User: The target is anaphase-promoting complex subunit 6 from green plants, possibly just one domain of it.

Target sequence: MTLEKLRSVVRDCLGKHLYSSGIFFADKLVTMSDSAPADVFLLSQAYYLGKHYRRALHLLRQEHLLAADARFRYLAAKCLEEVKEWDECLALLGDGEFDEDGNADVIEMDSAEGEMLDMPGDGREINIAAAICLLRGRAYEALENRTRAALWYKASLKADPYCYEVCT

Starting minibinder: GGSSSDEEEDEETEELIEQFKFLVELVAEQYGNPEMTEELRAALDEFLADAEETGDYDAFFERFREIMDEAFEKYR

Co-folded model of the target and the binder:
Amino acid sequence: MTLEKLRSVVRDCLGKHLYSSGIFFADKLVTMSDSAPADVFLLSQAYYLGKHYRRALHLLRQEHLLAADARFRYLAAKCLEEVKEWDECLALLGDGEFDEDGNADVIEMDSAEGEMLDMPGDGREINIAAAICLLRGRAYEALENRTRAALWYKASLKADPYCYEVCT
Amino acid sequence: GGSSSDEEEDEETEELIEQFKFLVELVAEQYGNPEMTEELRAALDEFLADAEETGDYDAFFERFREIMDEAFEKYR
């Protein structure tokens, strides 16, 4: 018997929208793996999908993981979005930088991946850097800073050109 | 009965029951605590028998999750 099979059970539950069971199995997985970072992320995903945003956020707030891996930062920021903590969302994602022309762009940490969090390929369903820029835009919009919101929406589209046609 | 959703619910229910059985055996292998293992197996059998009699598998899943959580706290 292996923990990898338990990880498959968790993913199967989440895929079938059985979030209570998925959270349960993921919690036991984290306990049995001694809080392996990839398993903590999986449990956080289960909490997020189950709409337990503050529980997910509590698990995700491990400073060394947030600093090293954009996936942790993105999920934590999504939790903050859901509870409408926009200032904290931006603080977590980092403000980024604006060039001499005032344009925003992705920053190095937006695509950072920690070596210890190298999870098996699950398909690249999301461009993390683009998603982070989009989330910065939504946060600035919610804070009524339309100028910065527009700049970050533009940066998001630059990072993910497959959405380009929607914006023209 | 006359429920039009019994077939899908039965498949999900059976799958989830098998997943709980798998978890009990994984705990037995990894933690090696015979008292904990015997308690979980006995609860699984009892709660399944109750669910088969009453038809209330949601109650089974809720109660078994509670027992498992309690066992992890008790036998840490």

Reply: Every structure and binding outcome here is predicted, and none comes from a measurement.

User: What does D69E do to the starting binder?

Reply: It is predicted to be very harmful. D69, on the binder's third helix, forms a salt bridge with target K28 while lying near the negatively charged target D27. With glutamate, the binder cannot be placed reliably at all. The charge is unchanged, so the extra length may be a poor fit between those opposite charges. The starting binder remains the working design.

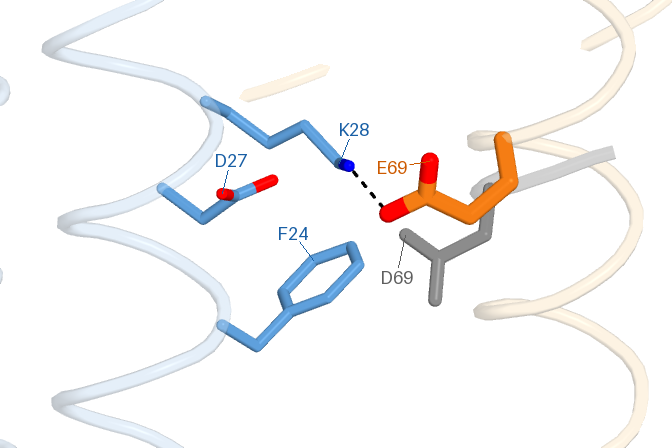
Close-up of D69E near target F24, D27 and K28, with the old side chain in gray, the new one in orange and target residues in blue. Here and below, any dashes link polar atoms that lie close in one sampled model; the text goes by what most predictions agree on, which may be fewer bonds.

User: What about D10I, in the first helix?

Reply: Computed binding goes up, and D10I enters the working design. Neither side chain makes a lasting contact with the target, so the contacts do not explain the gain. Removing one charge from a very acidic stretch of the binder might steady the helix.

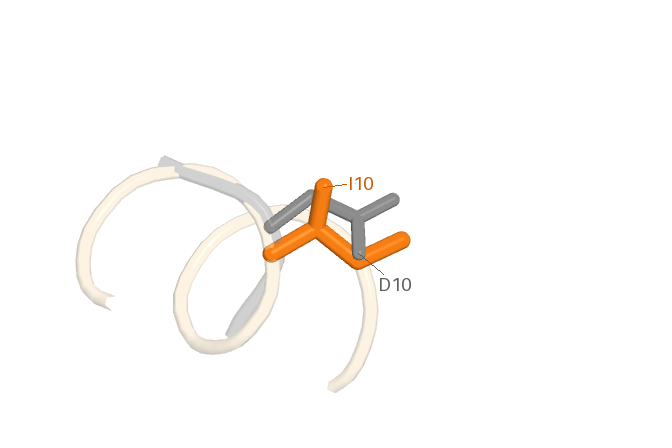
Close-up of D10I, with no target residue near enough to be drawn.

User: How does F72Y fare?

Reply: The mutant falls far behind in the prediction and is dropped. F72, on the third helix, rests against target K28, T31 and M32, whereas the tyrosine version has no dependable placement. Tyrosine adds only a hydroxyl, which suggests that this spot has little room for it or no good hydrogen-bonding partner.

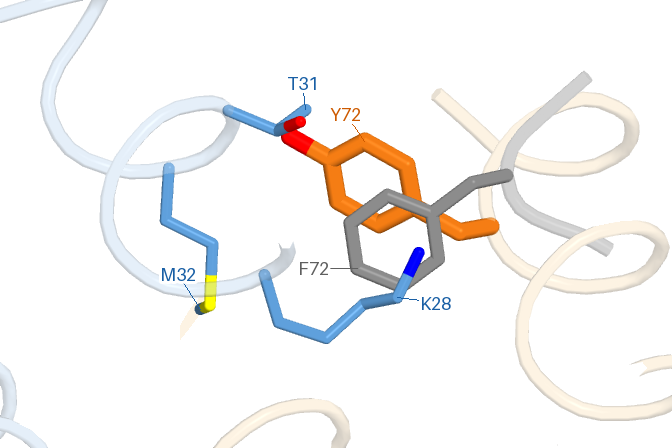
Close-up of F72Y with target K28, T31 and M32.

User: What happens with Q19G, L26A and R65E together?

Reply: The predicted effect is strongly negative, so none is kept. In the first helix, Q19 lies against target V9 and F25, which glycine only grazes. L26 covers target T2, L6 and M32, while alanine just brushes M32. On the third helix, position 65 meets target F24 as either arginine or glutamate. Binder L16 also loses target F25. Thinner coverage of the hydrophobic surface is a plausible cause, but this mutant cannot apportion the blame.

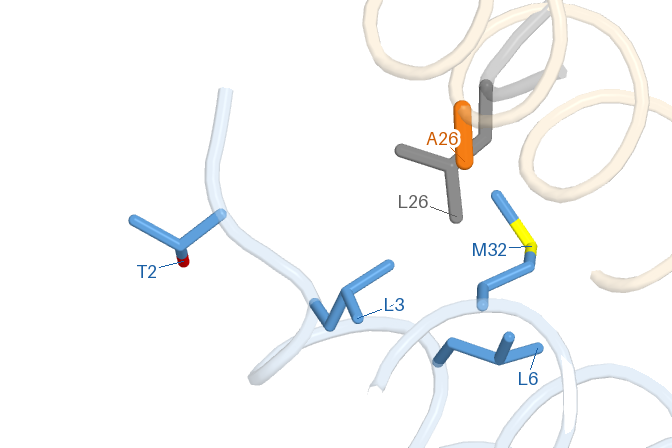
Close-up of L26A with target T2, L3, L6 and M32.

User: And Q19G alone?

Reply: It is heavily disfavored by the calculation, and the working design keeps Q19. With the side chain that covers target V9 and F25 gone, no convincing complex emerges. Glycine also tends to loosen helices, so lost contact and added flexibility may both matter. In this background, Q19G is enough by itself to cause a large predicted loss.

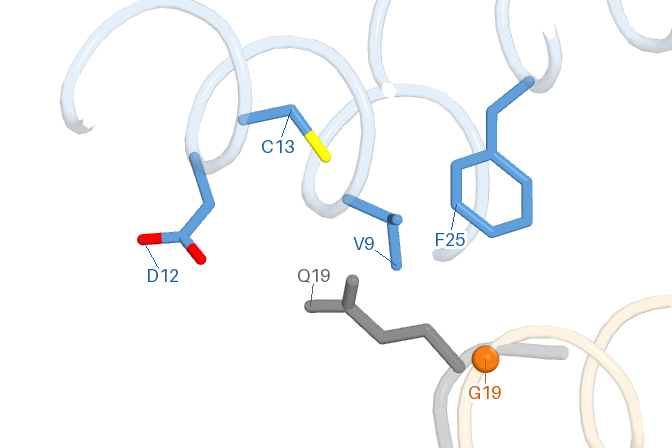
Close-up of Q19G with target V9, D12, C13 and F25.

User: What do Q30T, E39V and R65E do as a set?

Reply: They come out ahead in the prediction, and all join the working design. Q30, late in the first helix, touches target M32 and hydrogen-bonds to its backbone. Threonine keeps the contact but gives up the bond. Position 39, on the second helix, stays clear of the target before and after. E65 leans on target F24 as R65 does, presumably through the carbon stem both side chains share. No new contact accounts for the gain, and no single mutation can claim it.

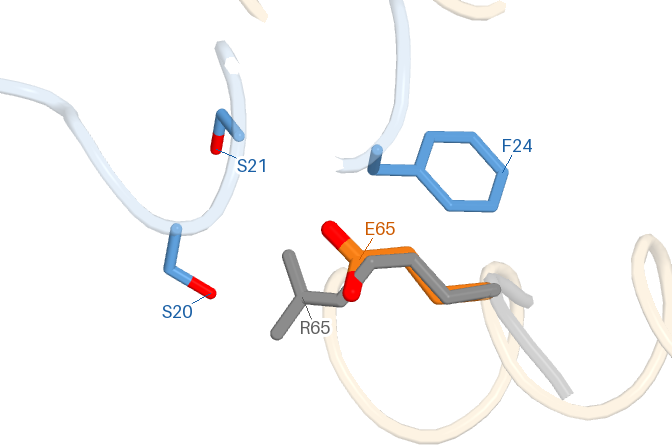
Close-up of R65E with target S20, S21 and F24.

User: How about L16V, R41I and E46K?

Reply: Computed binding drops sharply, and the set is discarded. Binder L16, in the first helix, sits against target S21 and F25, while R41 and E46, in the second, have no consistent target partners. The mutant's position on the target is too uncertain to read new contacts. Valine is shorter than leucine and less suited to a helix, making L16V the natural suspect, though the other two could disturb the binder's fold.

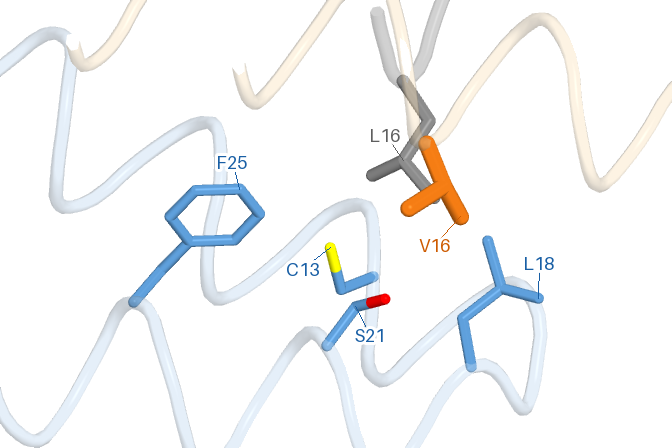
Close-up of L16V with target C13, L18, S21 and F25.

User: What is the result of E15L, Q19G, F22I and F64L?

Reply: The predicted effect is positive, and all four are carried into the working design. Binder E15 forms a salt bridge with target K16. Leucine instead nestles against target D12, C13 and K16, and binder E11 takes over the salt bridge. G19 again only skims target V9 and F25. I22 keeps the contacts of F22 with target K5 and L6, and position 64 stays off the interface.

Elsewhere, binder L26 gains target L3, binder L23 loses target L6, and binder M68 loses target K28. Binder D69 is also no longer close to the like charge of target D27. The wider contact at position 15 may offset the glycine, but that is an inference from a combined change. A mutation predicted to be harmful alone can still belong to a favored combination.

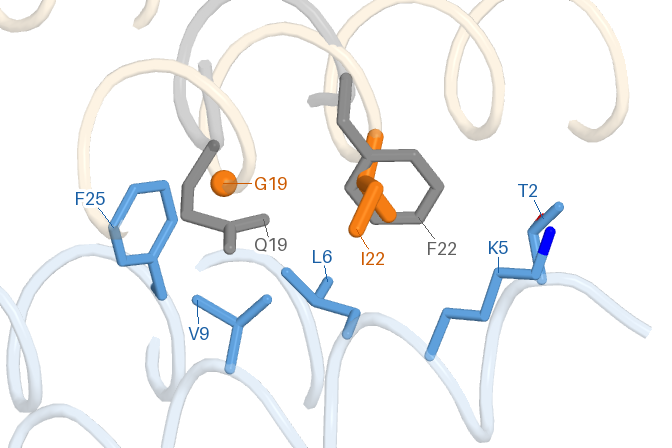
Close-up of F22I and Q19G with target T2, K5, L6, V9 and F25.

User: Does V27T change anything?

Reply: It is predicted to be harmless, with no clear benefit, so V27 stays. Valine and threonine have similar shapes, and each makes only glancing contact with target M32 from the first helix. Binder L26 also picks up target M1. So marginal a position can apparently accept a hydroxyl.

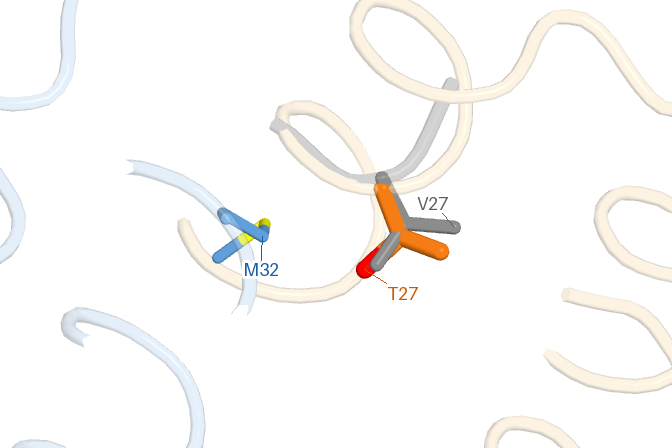
Close-up of V27T with target M32.

User: What does F72Y do in the current working design?

Reply: Computed binding goes down, though less steeply than before, and F72 is retained. Tyrosine keeps target T31 and M32 but loses target K28. Binder L16 also slips off target L18, and binder R76 off target T31. Both backgrounds suggest that a plain nonpolar ring suits this site better.

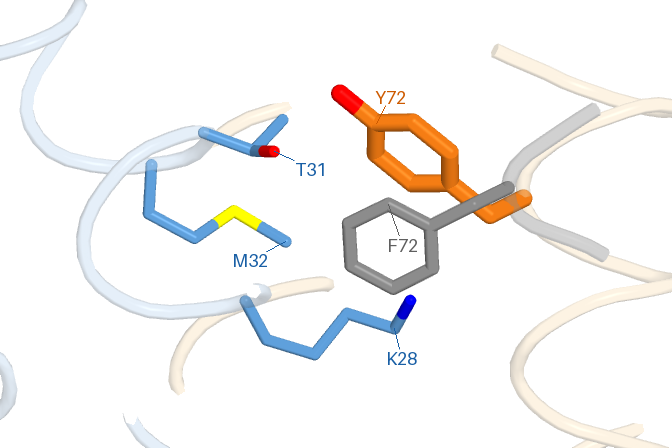
Close-up of F72Y with target K28, T31 and M32.

User: And I22L?

Reply: The prediction is essentially unchanged, and I22 stays. Leucine keeps target K5 and L6 and reaches target M1, as binder L26 now does too, while binder L23 loses target F24. The site seems to accept either hydrophobic shape, and the added contacts bring no net predicted gain.

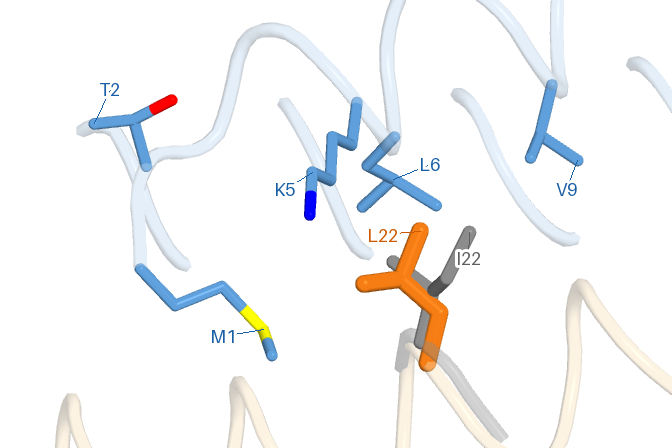
Close-up of I22L with target M1, T2, K5, L6 and V9.

User: What about L26E?

Reply: The predicted effect is neutral, so the working design keeps L26. Leucine touches target T2, L3, L6 and M32, and glutamate retains only L3. The contacts do not explain why this costs so little. Perhaps the position is close enough to the rim for the charge to face water.

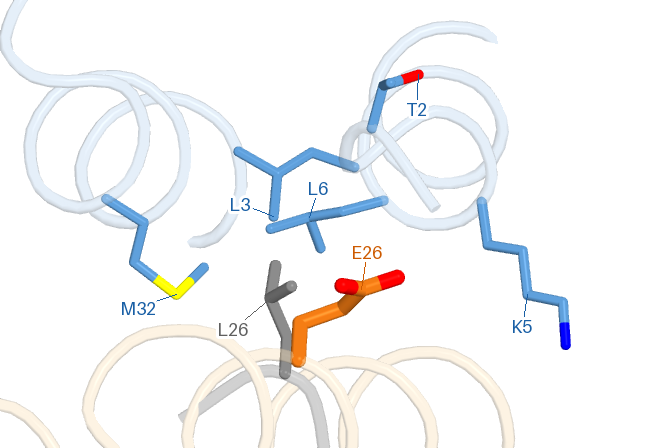
Close-up of L26E with target T2, L3, K5, L6 and M32.

User: How do E12G, L26V, E29S and T30W fare together?

Reply: The calculation strongly disfavors them, and none is adopted. In the working design, binder E12 touches target L18, L26 covers the patch around target L6, E29 hydrogen-bonds to target T2, and T30 meets target M32. The mutant binds in a different modelled pose, near the other end of the target chain. There W30 lies against target E141, R146, A149, A150 and Y153, with hydrogen bonds to E141 and, through backbone, R146. G12 merely grazes target P161, V26 grazes target V166, and S29 has no regular partner. Altering several first-helix contacts at once may undermine the original site, and the tryptophan's new contacts do not compensate.

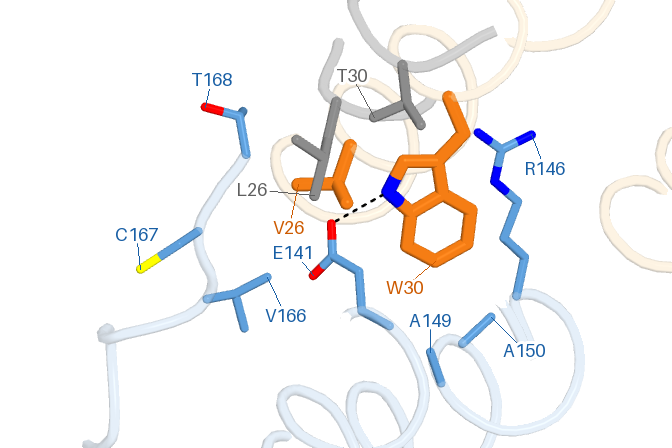
Close-up of T30W and L26V, with the old binder overlaid on the mutant, showing target E141, R146, A149, A150 and V166.

User: What does E12D do?

Reply: It comes out about level in the prediction and is not taken up. The aspartate keeps the contact with target L18 and adds contact and a salt bridge with target K16, while binder L26 gains target M1. Since binder E11 already pairs with that lysine in the working design, another acid may add little.

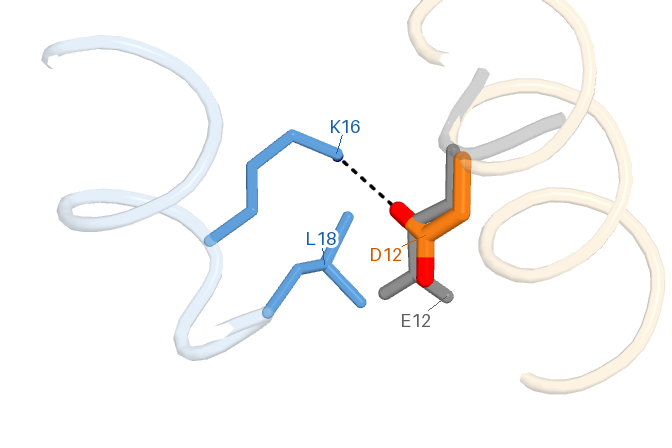
Close-up of E12D with target K16 and L18.

User: And E65Y?

Reply: This one is predicted to be harmful, so E65 stays. Tyrosine keeps the contact with target F24 and adds a hydrogen bond to target S21, but binder L16 loses target L18 and binder R76 loses target T31. The rigid ring may nudge the binder in a way that flexible arginine and glutamate do not.

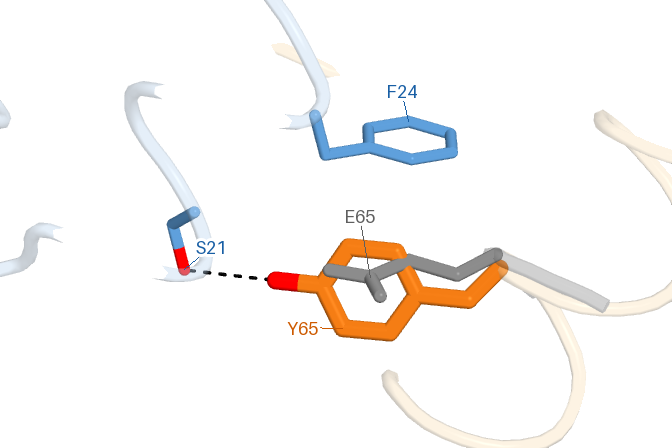
Close-up of E65Y with target S21 and F24.

User: Which design is best overall?

Reply: The working design carrying D10I, E15L, Q19G, F22I, Q30T, E39V, F64L and R65E comes out far ahead of the start in the prediction, with a confidently modelled interface.

Its sequence: GGSSSDEEEIEETELLIEGFKILVELVAETYGNPEMTEVLRAALDEFLADAEETGDYDAFFERLEEIMDEAFEKYR

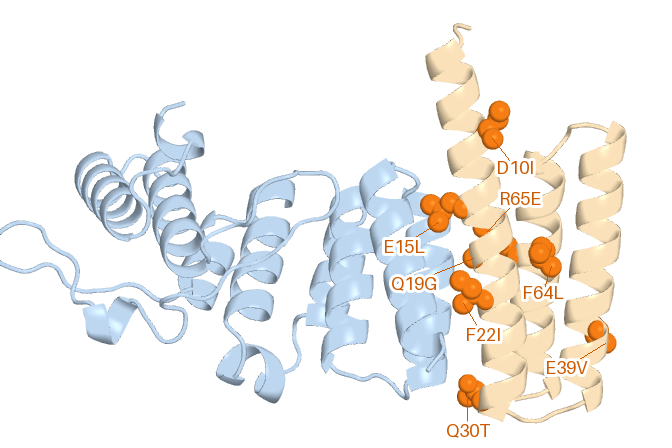
The final complex, with the target in pale blue, the binder in pale orange and side chains that differ from the start as orange spheres.

User: What does this target want from a binder?

Reply: The predictions favor a largely hydrophobic face, built from the first and third helices, over the target's N-terminal region. Binder F20 and L23 cover target F24 and F25, M68 adds to F24, and L23 and Y31 meet target M32, although none of these is mutated here. Leucines at 15 and 16 cover target D12, C13, K16, L18 and S21, with the support for both coming from combined mutants. Position 22 takes isoleucine or leucine against target K5 and L6.

The clearest predicted preferences are phenylalanine at 72, against target K28, T31 and M32, and a short aspartate at 69, paired with target K28. An acid at 11 pairs with target K16, and a flexible side chain at 65 suits target F24. Positions 12, 26 and 27 tolerate the polar replacements tried singly.

The calculation argues against tyrosine at 65 or 72, glutamate at 69, glycine at 19 without accompanying changes, and reworking positions 12, 26, 29 and 30 at once as tried here. An extra hydrogen bond or salt bridge does not by itself raise predicted binding.